User: The target is a BON domain-containing protein from Caldilineaceae, possibly just one domain of it.

Target sequence: MNILPRKANYADAKIEAVAQQALATDPMIADPATFTISSRKGVIHIEGTVHRDEEQQRIETVVIAALQHMGLKYDRVANDLRVIHLAGTP

Starting antibody Fv, numbered sequentially along each chain: VH: DVKLVESGGGLVKLGGSLKLSCAASGFFFELQNMSWVRQTPEKRLELVAVIDADGDNKYYPDTVKGRFTISRDNAQNTLYLQMSSLKSEDTALYYCARDLGNDGGRFDYWGQGTTLTVSS VL: DVVMTQTPLSLPVSLGDQASISCRSSQSLVDSDGDNYLHWYLQKPGQSPKLLIYKGDQKLSGVPDRFSGSGSGTDFTLKISRVEAEDLGVYFCSQGQKESVTFGGGTKLEIK

All structures and binding effects here are model predictions, so experiments might show something different.

What is the expected effect of valine in place of heavy-chain Phe28, together with tyrosine in place of light-chain Ser100?

Expert: They are expected to diminish binding greatly. Phe28, in CDR-H1, lies against target Lys14, Val18, Met70 and Leu72, while Ser100, in CDR-L3, only grazes target Ile3. The variant has no reliable pose. Valine may be too small for that largely hydrophobic patch, or tyrosine too bulky for its site; the pair cannot be separated.

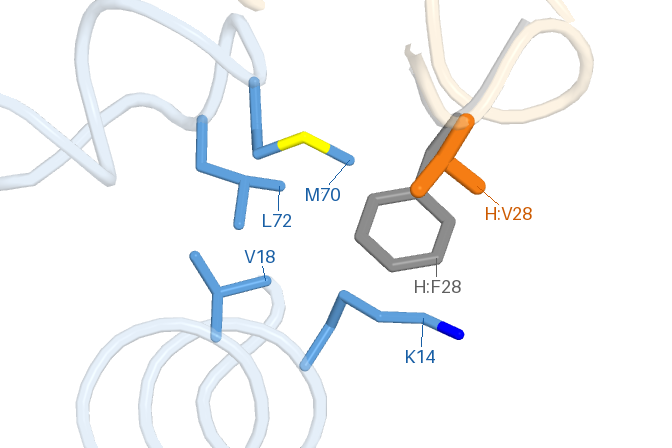
Valine in place of heavy-chain Phe28 near target Lys14, Val18, Met70 and Leu72, with the old side chain gray, the new one orange and target residues blue. These views use one predicted model apiece and draw its polar contacts as dashes; the text follows the consensus of the predictions, so the two can differ.

User: Does arginine in place of heavy-chain Tyr59 make a tighter or looser binder?

Expert: Neither; predicted affinity is about the same. In CDR-H2, Tyr59 rests on target Ile3, and arginine reaches both Asn2 and Ile3. Small contacts appear with target Leu4 and His69, but heavy-chain Asp54 loses its salt bridge to target Lys7. Gains and losses may cancel, and the starting sequence remains the working design.

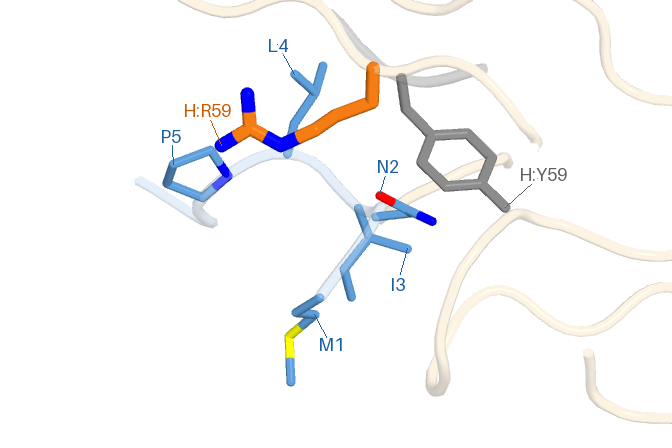
Arginine in place of heavy-chain Tyr59, beside target Met1 through Pro5.

User: Predict the consequence of leucine in place of heavy-chain Arg98 for target engagement.

Expert: Probably much weaker engagement. Arg98, in CDR-H3, hydrogen-bonds to the backbone of target Gln68 and His69, near the end of a helix. Leucine's side chain cannot donate hydrogen bonds, which may explain why no dependable pose emerges. It is not kept.

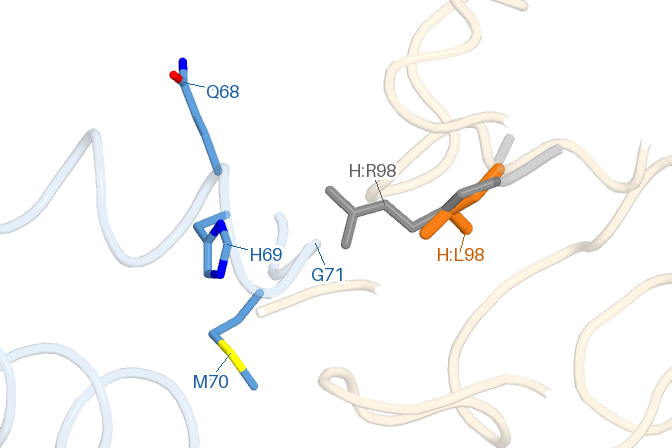
Leucine in place of heavy-chain Arg98, laid onto the earlier pose near target Gln68 and His69.

User: Is asparagine in place of heavy-chain Arg98 a help or a hindrance?

Expert: A large hindrance in the prediction, again without a settled pose. Asparagine can donate hydrogen bonds, but it is short and neutral. Polarity alone seems insufficient: holding the backbone of target Gln68 and His69 probably takes arginine's reach, its charge, or both.

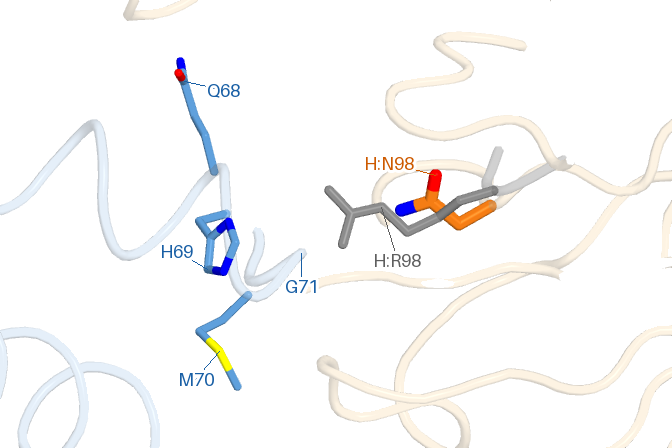
Asparagine in place of heavy-chain Arg98, near target Gln68 and His69.

User: What should be expected from lysine in place of heavy-chain Ile51, with methionine in place of heavy-chain Tyr59?

Expert: Essentially no effect on binding is expected, so neither is adopted. Position 51 only brushes target Leu4 with either side chain. Methionine keeps tyrosine's contact with target Ile3 and adds Leu4, while heavy-chain Asn57 comes away from target Pro5. As with arginine, a long side chain seems able to stand in for the ring at 59.

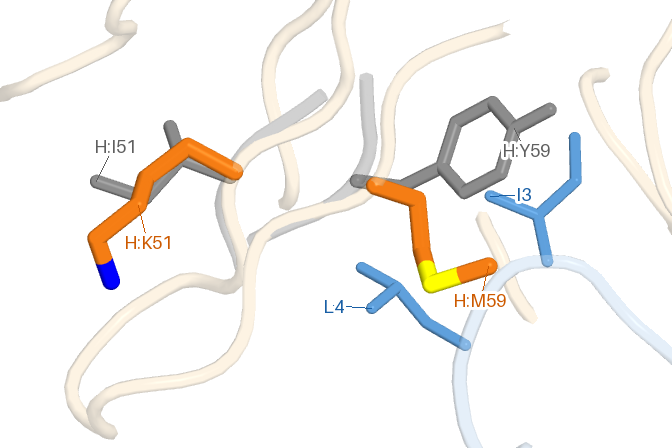
Methionine in place of heavy-chain Tyr59 and lysine in place of heavy-chain Ile51, near target Ile3 and Leu4.

User: Is binding tighter or looser with asparagine in place of heavy-chain Phe27 and tyrosine in place of light-chain Lys98?

Expert: Far looser, as modelled. Phe27 sits against target Met70, a favorable pairing of aromatic ring and sulfur-bearing side chain, whereas Lys98 hardly meets target Met1 and Ile3. The variant cannot be placed with confidence. Losing the ring is a plausible cause, though tyrosine could also contribute.

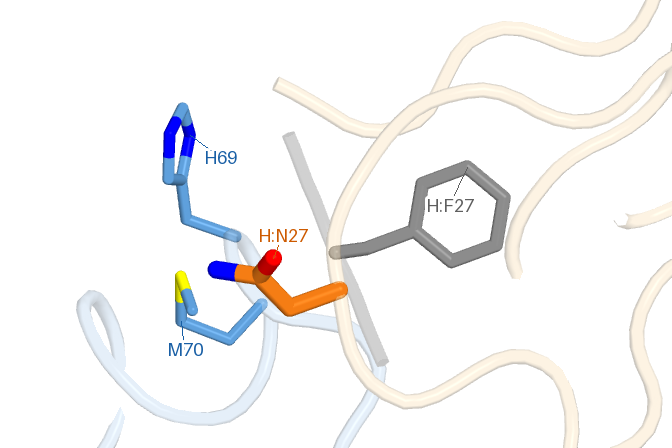
Asparagine in place of heavy-chain Phe27, near target His69 and Met70.

User: How does engagement respond to aspartate in place of heavy-chain Ala53 and valine in place of heavy-chain Gly101?

Expert: Engagement is predicted to be stronger, and this becomes the working design. Neither original residue has a steady contact. Asp53, in CDR-H2, forms a salt bridge with target Lys7 and a hydrogen bond to Asn9. Val101, in CDR-H3, settles against the target loop at Gly71, Leu72 and Lys73. One complements a positive charge and the other buries surface, but their separate shares are unknown.

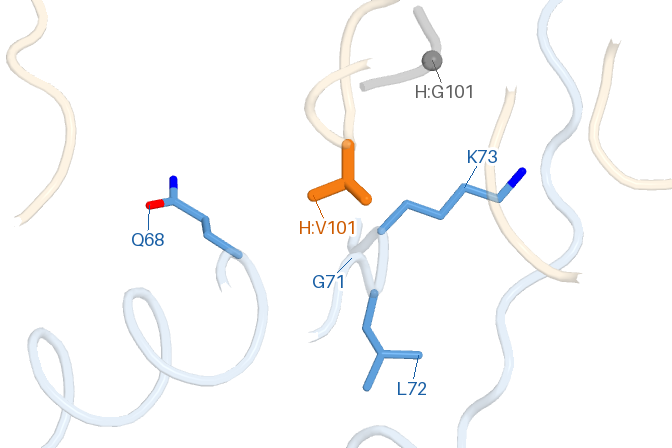
Valine in place of heavy-chain Gly101 near target Gln68, Gly71, Leu72 and Lys73, with the old binder laid onto the new pose.

User: What is the verdict on valine in place of heavy-chain Asp103?

Expert: A predicted hindrance, so aspartate stays. In the working design, this CDR-H3 residue forms a salt bridge with target Arg6. Valine touches target Lys73 instead, and heavy-chain Asp52 also loses its bridge to target Lys7. A little nonpolar contact apparently does not repay two charge pairs.

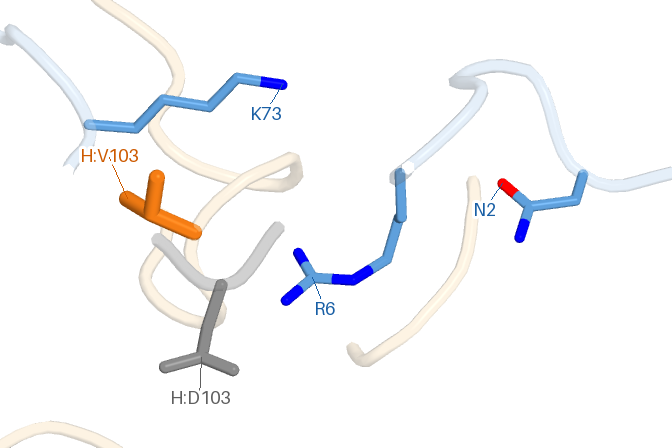
Valine in place of heavy-chain Asp103, near target Asn2, Arg6 and Lys73.

User: What effect is expected from arginine in place of heavy-chain Asp52, plus tyrosine in place of light-chain Gly96?

Expert: They are expected to diminish binding and are dropped. Asp52 pairs with target Lys7, whereas arginine merely skims target Ile3 through Arg6. Heavy-chain Asp53 and Asp54 lose their bridges to Lys7 too. Tyrosine contacts and hydrogen-bonds to target Asn2, where glycine had no steady partner. A positive charge disrupting the acidic cluster is the likelier cause, though it is not tested alone.

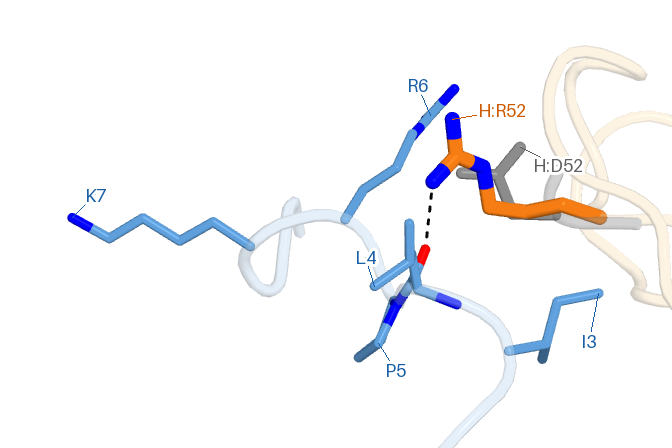
Arginine in place of heavy-chain Asp52, beside target Ile3 through Lys7.

User: Is the variant with tyrosine in place of both heavy-chain Glu30 and heavy-chain Asp103 tighter or looser?

Expert: Much looser by prediction, with no trustworthy pose. Glu30 is only marginally in contact with target Lys14, while Asp103 bridges to target Arg6. Removing two negative charges and adding two large rings may suit this basic surface poorly, but neither replacement can be singled out.

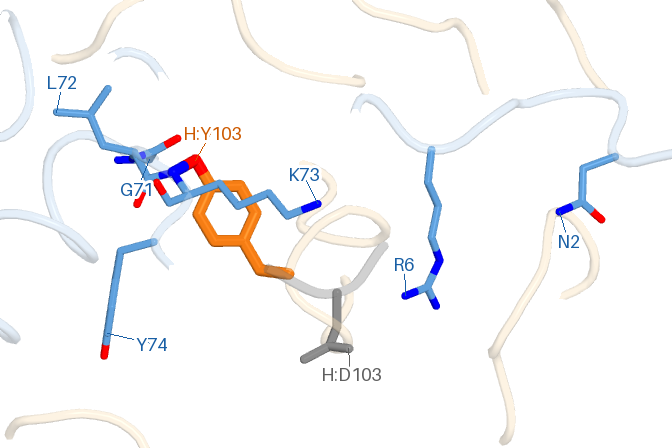
Tyrosine in place of heavy-chain Asp103, near target Asn2, Arg6 and Gly71 through Tyr74.

User: Predict engagement with glycine in place of heavy-chain Asn102.

Expert: Probably weaker, leaving the working design unchanged. Asn102 lies against target Lys73 and Tyr74, hydrogen-bonds to the backbone of Tyr74, and bonds to target Arg6 through its own backbone. Glycine has only faint contact with target Asn2 and Arg6. Losing the side chain, and perhaps making CDR-H3 more flexible, could account for this.

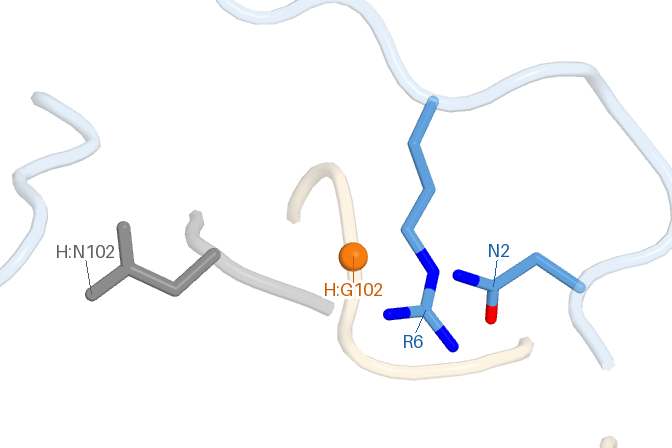
Glycine in place of heavy-chain Asn102 near target Asn2 and Arg6, with the old binder laid onto the new pose.

User: Does glutamate in place of heavy-chain Asp103 help or hinder?

Expert: It is predicted to hinder and is not retained. The charge is the same, yet the salt bridge to target Arg6 fades to a glancing contact. Heavy-chain Val101 picks up target Leu4 and light-chain Glu99 picks up target Ile3, apparently without compensating. Side-chain length seems to matter here as well as charge.

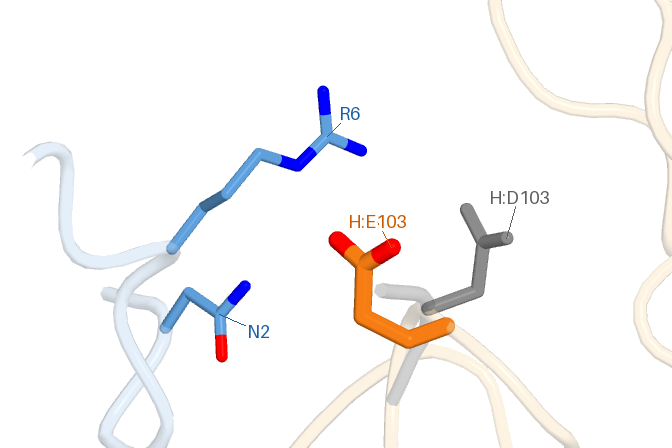
Glutamate in place of heavy-chain Asp103, near target Asn2 and Arg6.

User: What is the expected effect of asparagine in place of heavy-chain Gln32?

Expert: It is expected to enhance binding, and it joins the working design. Both amides, in CDR-H1, rest on target Gly71 and hydrogen-bond to its backbone, while heavy-chain Phe28 loses contact with target Val18. These contacts do not explain the gain. Possibly the shorter side chain makes the same bond with less flexibility to give up.

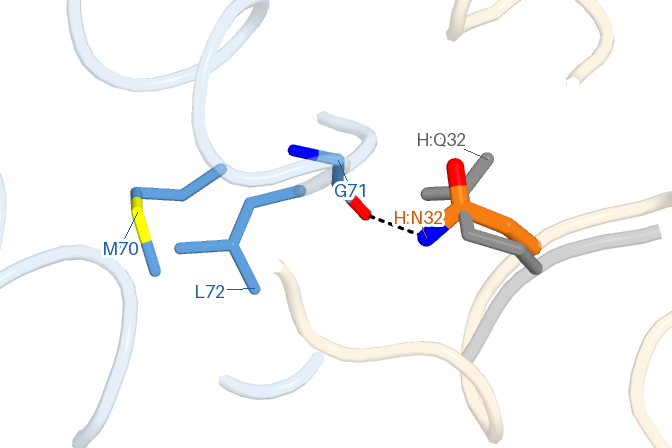
Asparagine in place of heavy-chain Gln32, near target Met70, Gly71 and Leu72.

User: Against that working design, is glutamate in place of heavy-chain Gly104 tighter or looser?

Expert: Neither; modelled affinity roughly matches, so glycine stays. This CDR-H3 position makes no steady target contact with either residue. An extra negative charge seems to offer little without a partner in reach.

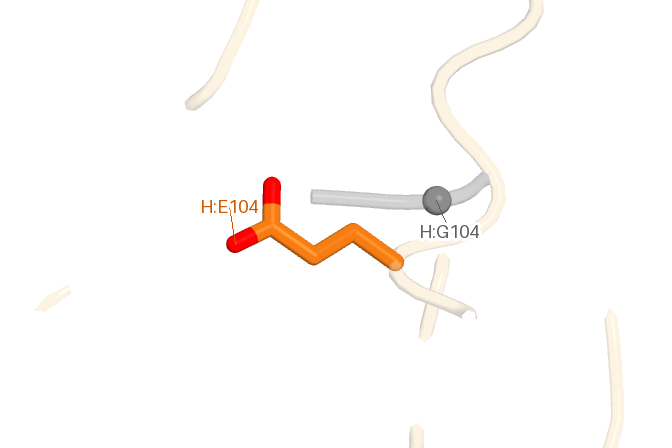
Glutamate in place of heavy-chain Gly104, with no target residue close enough to be drawn.

User: What happens to engagement with arginine in place of heavy-chain Glu30 and glutamate in place of heavy-chain Asp52?

Expert: It is predicted to be far weaker. Arginine loses the slight contact Glu30 has with target Lys14. Glutamate at 52 bridges to target Arg6 instead of Lys7, and heavy-chain Asp53 switches from Lys7 to target Lys73. Heavy-chain Asn57 leaves target Pro5, and heavy-chain Val101 leaves target Leu72. The new salt bridges seem to come with a poorer overall fit, which either replacement might cause.

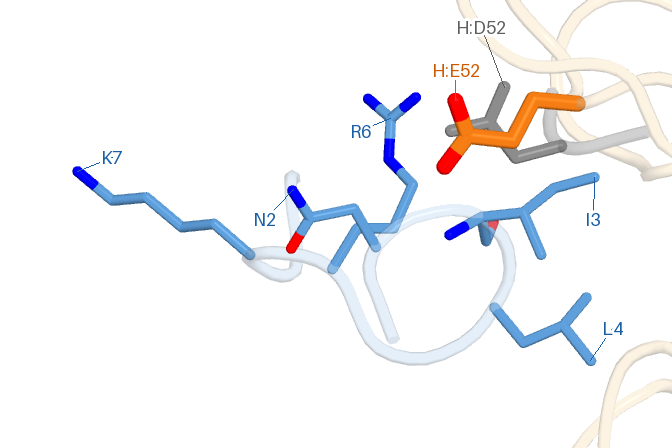
Glutamate in place of heavy-chain Asp52, near target Asn2, Ile3, Leu4, Arg6 and Lys7.

User: Is lysine in place of heavy-chain Leu31 a help, a hindrance or neither?

Expert: A hindrance, according to the prediction, so leucine remains. Both side chains lightly touch target Ala11, Lys14, Gly71 and Leu72, so the contacts leave the loss unexplained. A positive charge near target Lys14, in otherwise nonpolar surroundings, may be unfavorable.

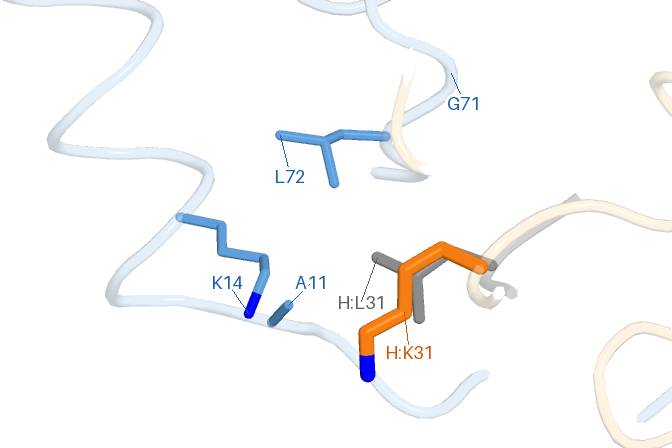
Lysine in place of heavy-chain Leu31, near target Ala11, Lys14, Gly71 and Leu72.

User: What is expected from leucine in place of heavy-chain Arg98 in the current working design?

Expert: Binding is expected to fall sharply, as before. Arginine still holds the backbone of target Gln68 and His69, and leucine again yields no credible pose. The replacements adopted since apparently cannot substitute for that anchor.

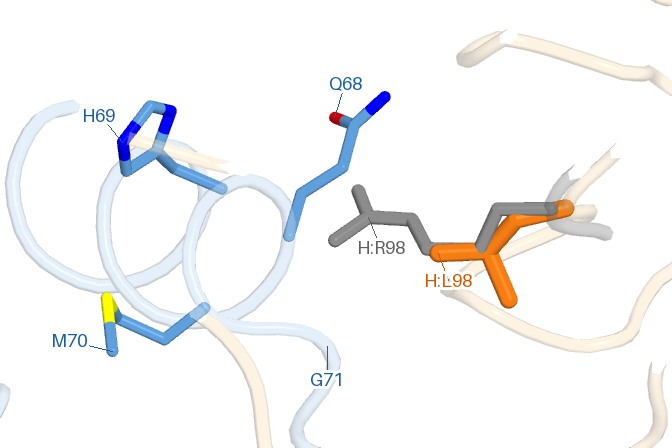
Leucine in place of heavy-chain Arg98, laid onto the preceding design's pose near target Gln68 through Gly71.

User: Is binding tighter or looser with glutamate in place of heavy-chain Asn102 and asparagine in place of light-chain Gln97?

Expert: Neither; predicted affinity is about level, and the pair is not adopted. Glutamate gives up asparagine's packing on target Lys73 and Tyr74 and its bond to the Tyr74 backbone, only grazing Met1, Arg6 and Lys73. Light-chain position 97 stays peripheral, moving from target Asn2 and Ile3 to Met1. Heavy-chain Phe28 regains target Val18, and heavy-chain Val101 trades target Gly71 and Leu72 for Leu4. These shifts, or attraction to the nearby basic residues, may offset a loss that glycine at 102 cannot.

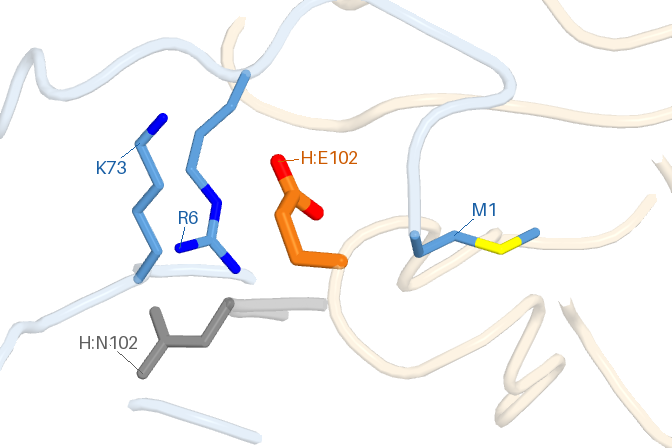
Glutamate in place of heavy-chain Asn102 near target Met1, Arg6 and Lys73, with the old binder laid onto the new pose.

User: Which design is best overall, and what does this target want from a binder?

Expert: The best carries heavy-chain Asn32, Asp53 and Val101, with the light chain unchanged. It is predicted to bind far better than the start, with a confidently modelled interface.

Final sequence: VH: DVKLVESGGGLVKLGGSLKLSCAASGFFFELNNMSWVRQTPEKRLELVAVIDDDGDNKYYPDTVKGRFTISRDNAQNTLYLQMSSLKSEDTALYYCARDLVNDGGRFDYWGQGTTLTVSS VL: DVVMTQTPLSLPVSLGDQASISCRSSQSLVDSDGDNYLHWYLQKPGQSPKLLIYKGDQKLSGVPDRFSGSGSGTDFTLKISRVEAEDLGVYFCSQGQKESVTFGGGTKLEIK

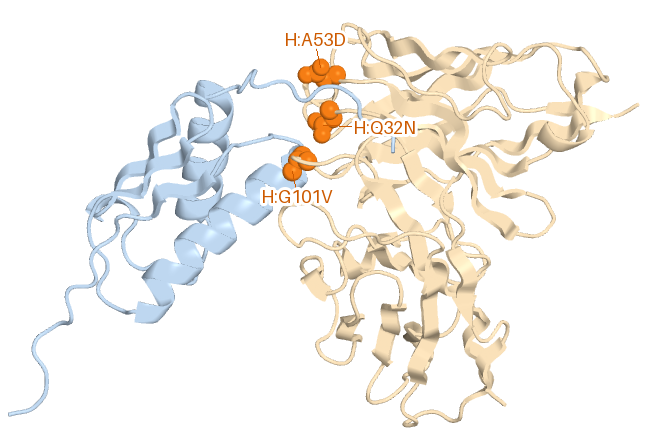
The whole final complex, with the target pale blue, the binder pale orange and side chains that differ from the start as orange spheres.

Around target Gln68 to Tyr74, the predictions favor heavy-chain Arg98 for bonding to the helix backbone, the short amide of Asn32 at Gly71, and Asn102 at Tyr74, though that last contact appears negotiable. They also favor nonpolar packing from heavy-chain Phe27 and Phe28 on target Met70 and from Val101 on the following loop, although these three were only changed in pairs with other residues.

On the target's basic N-terminal stretch, they favor short acidic side chains: heavy-chain Asp52, Asp53 and Asp54 around Lys7, and aspartate at heavy-chain 103, which pairs with Arg6 in earlier poses though not clearly in the final one. Heavy-chain positions 51, 59 and 104 look more tolerant.

The predictions argue against replacing heavy-chain Arg98, shrinking the two phenylalanines, lengthening Asp52 or Asp103, reducing Asn102 to glycine, or placing positive charge near target Lys7 or Lys14.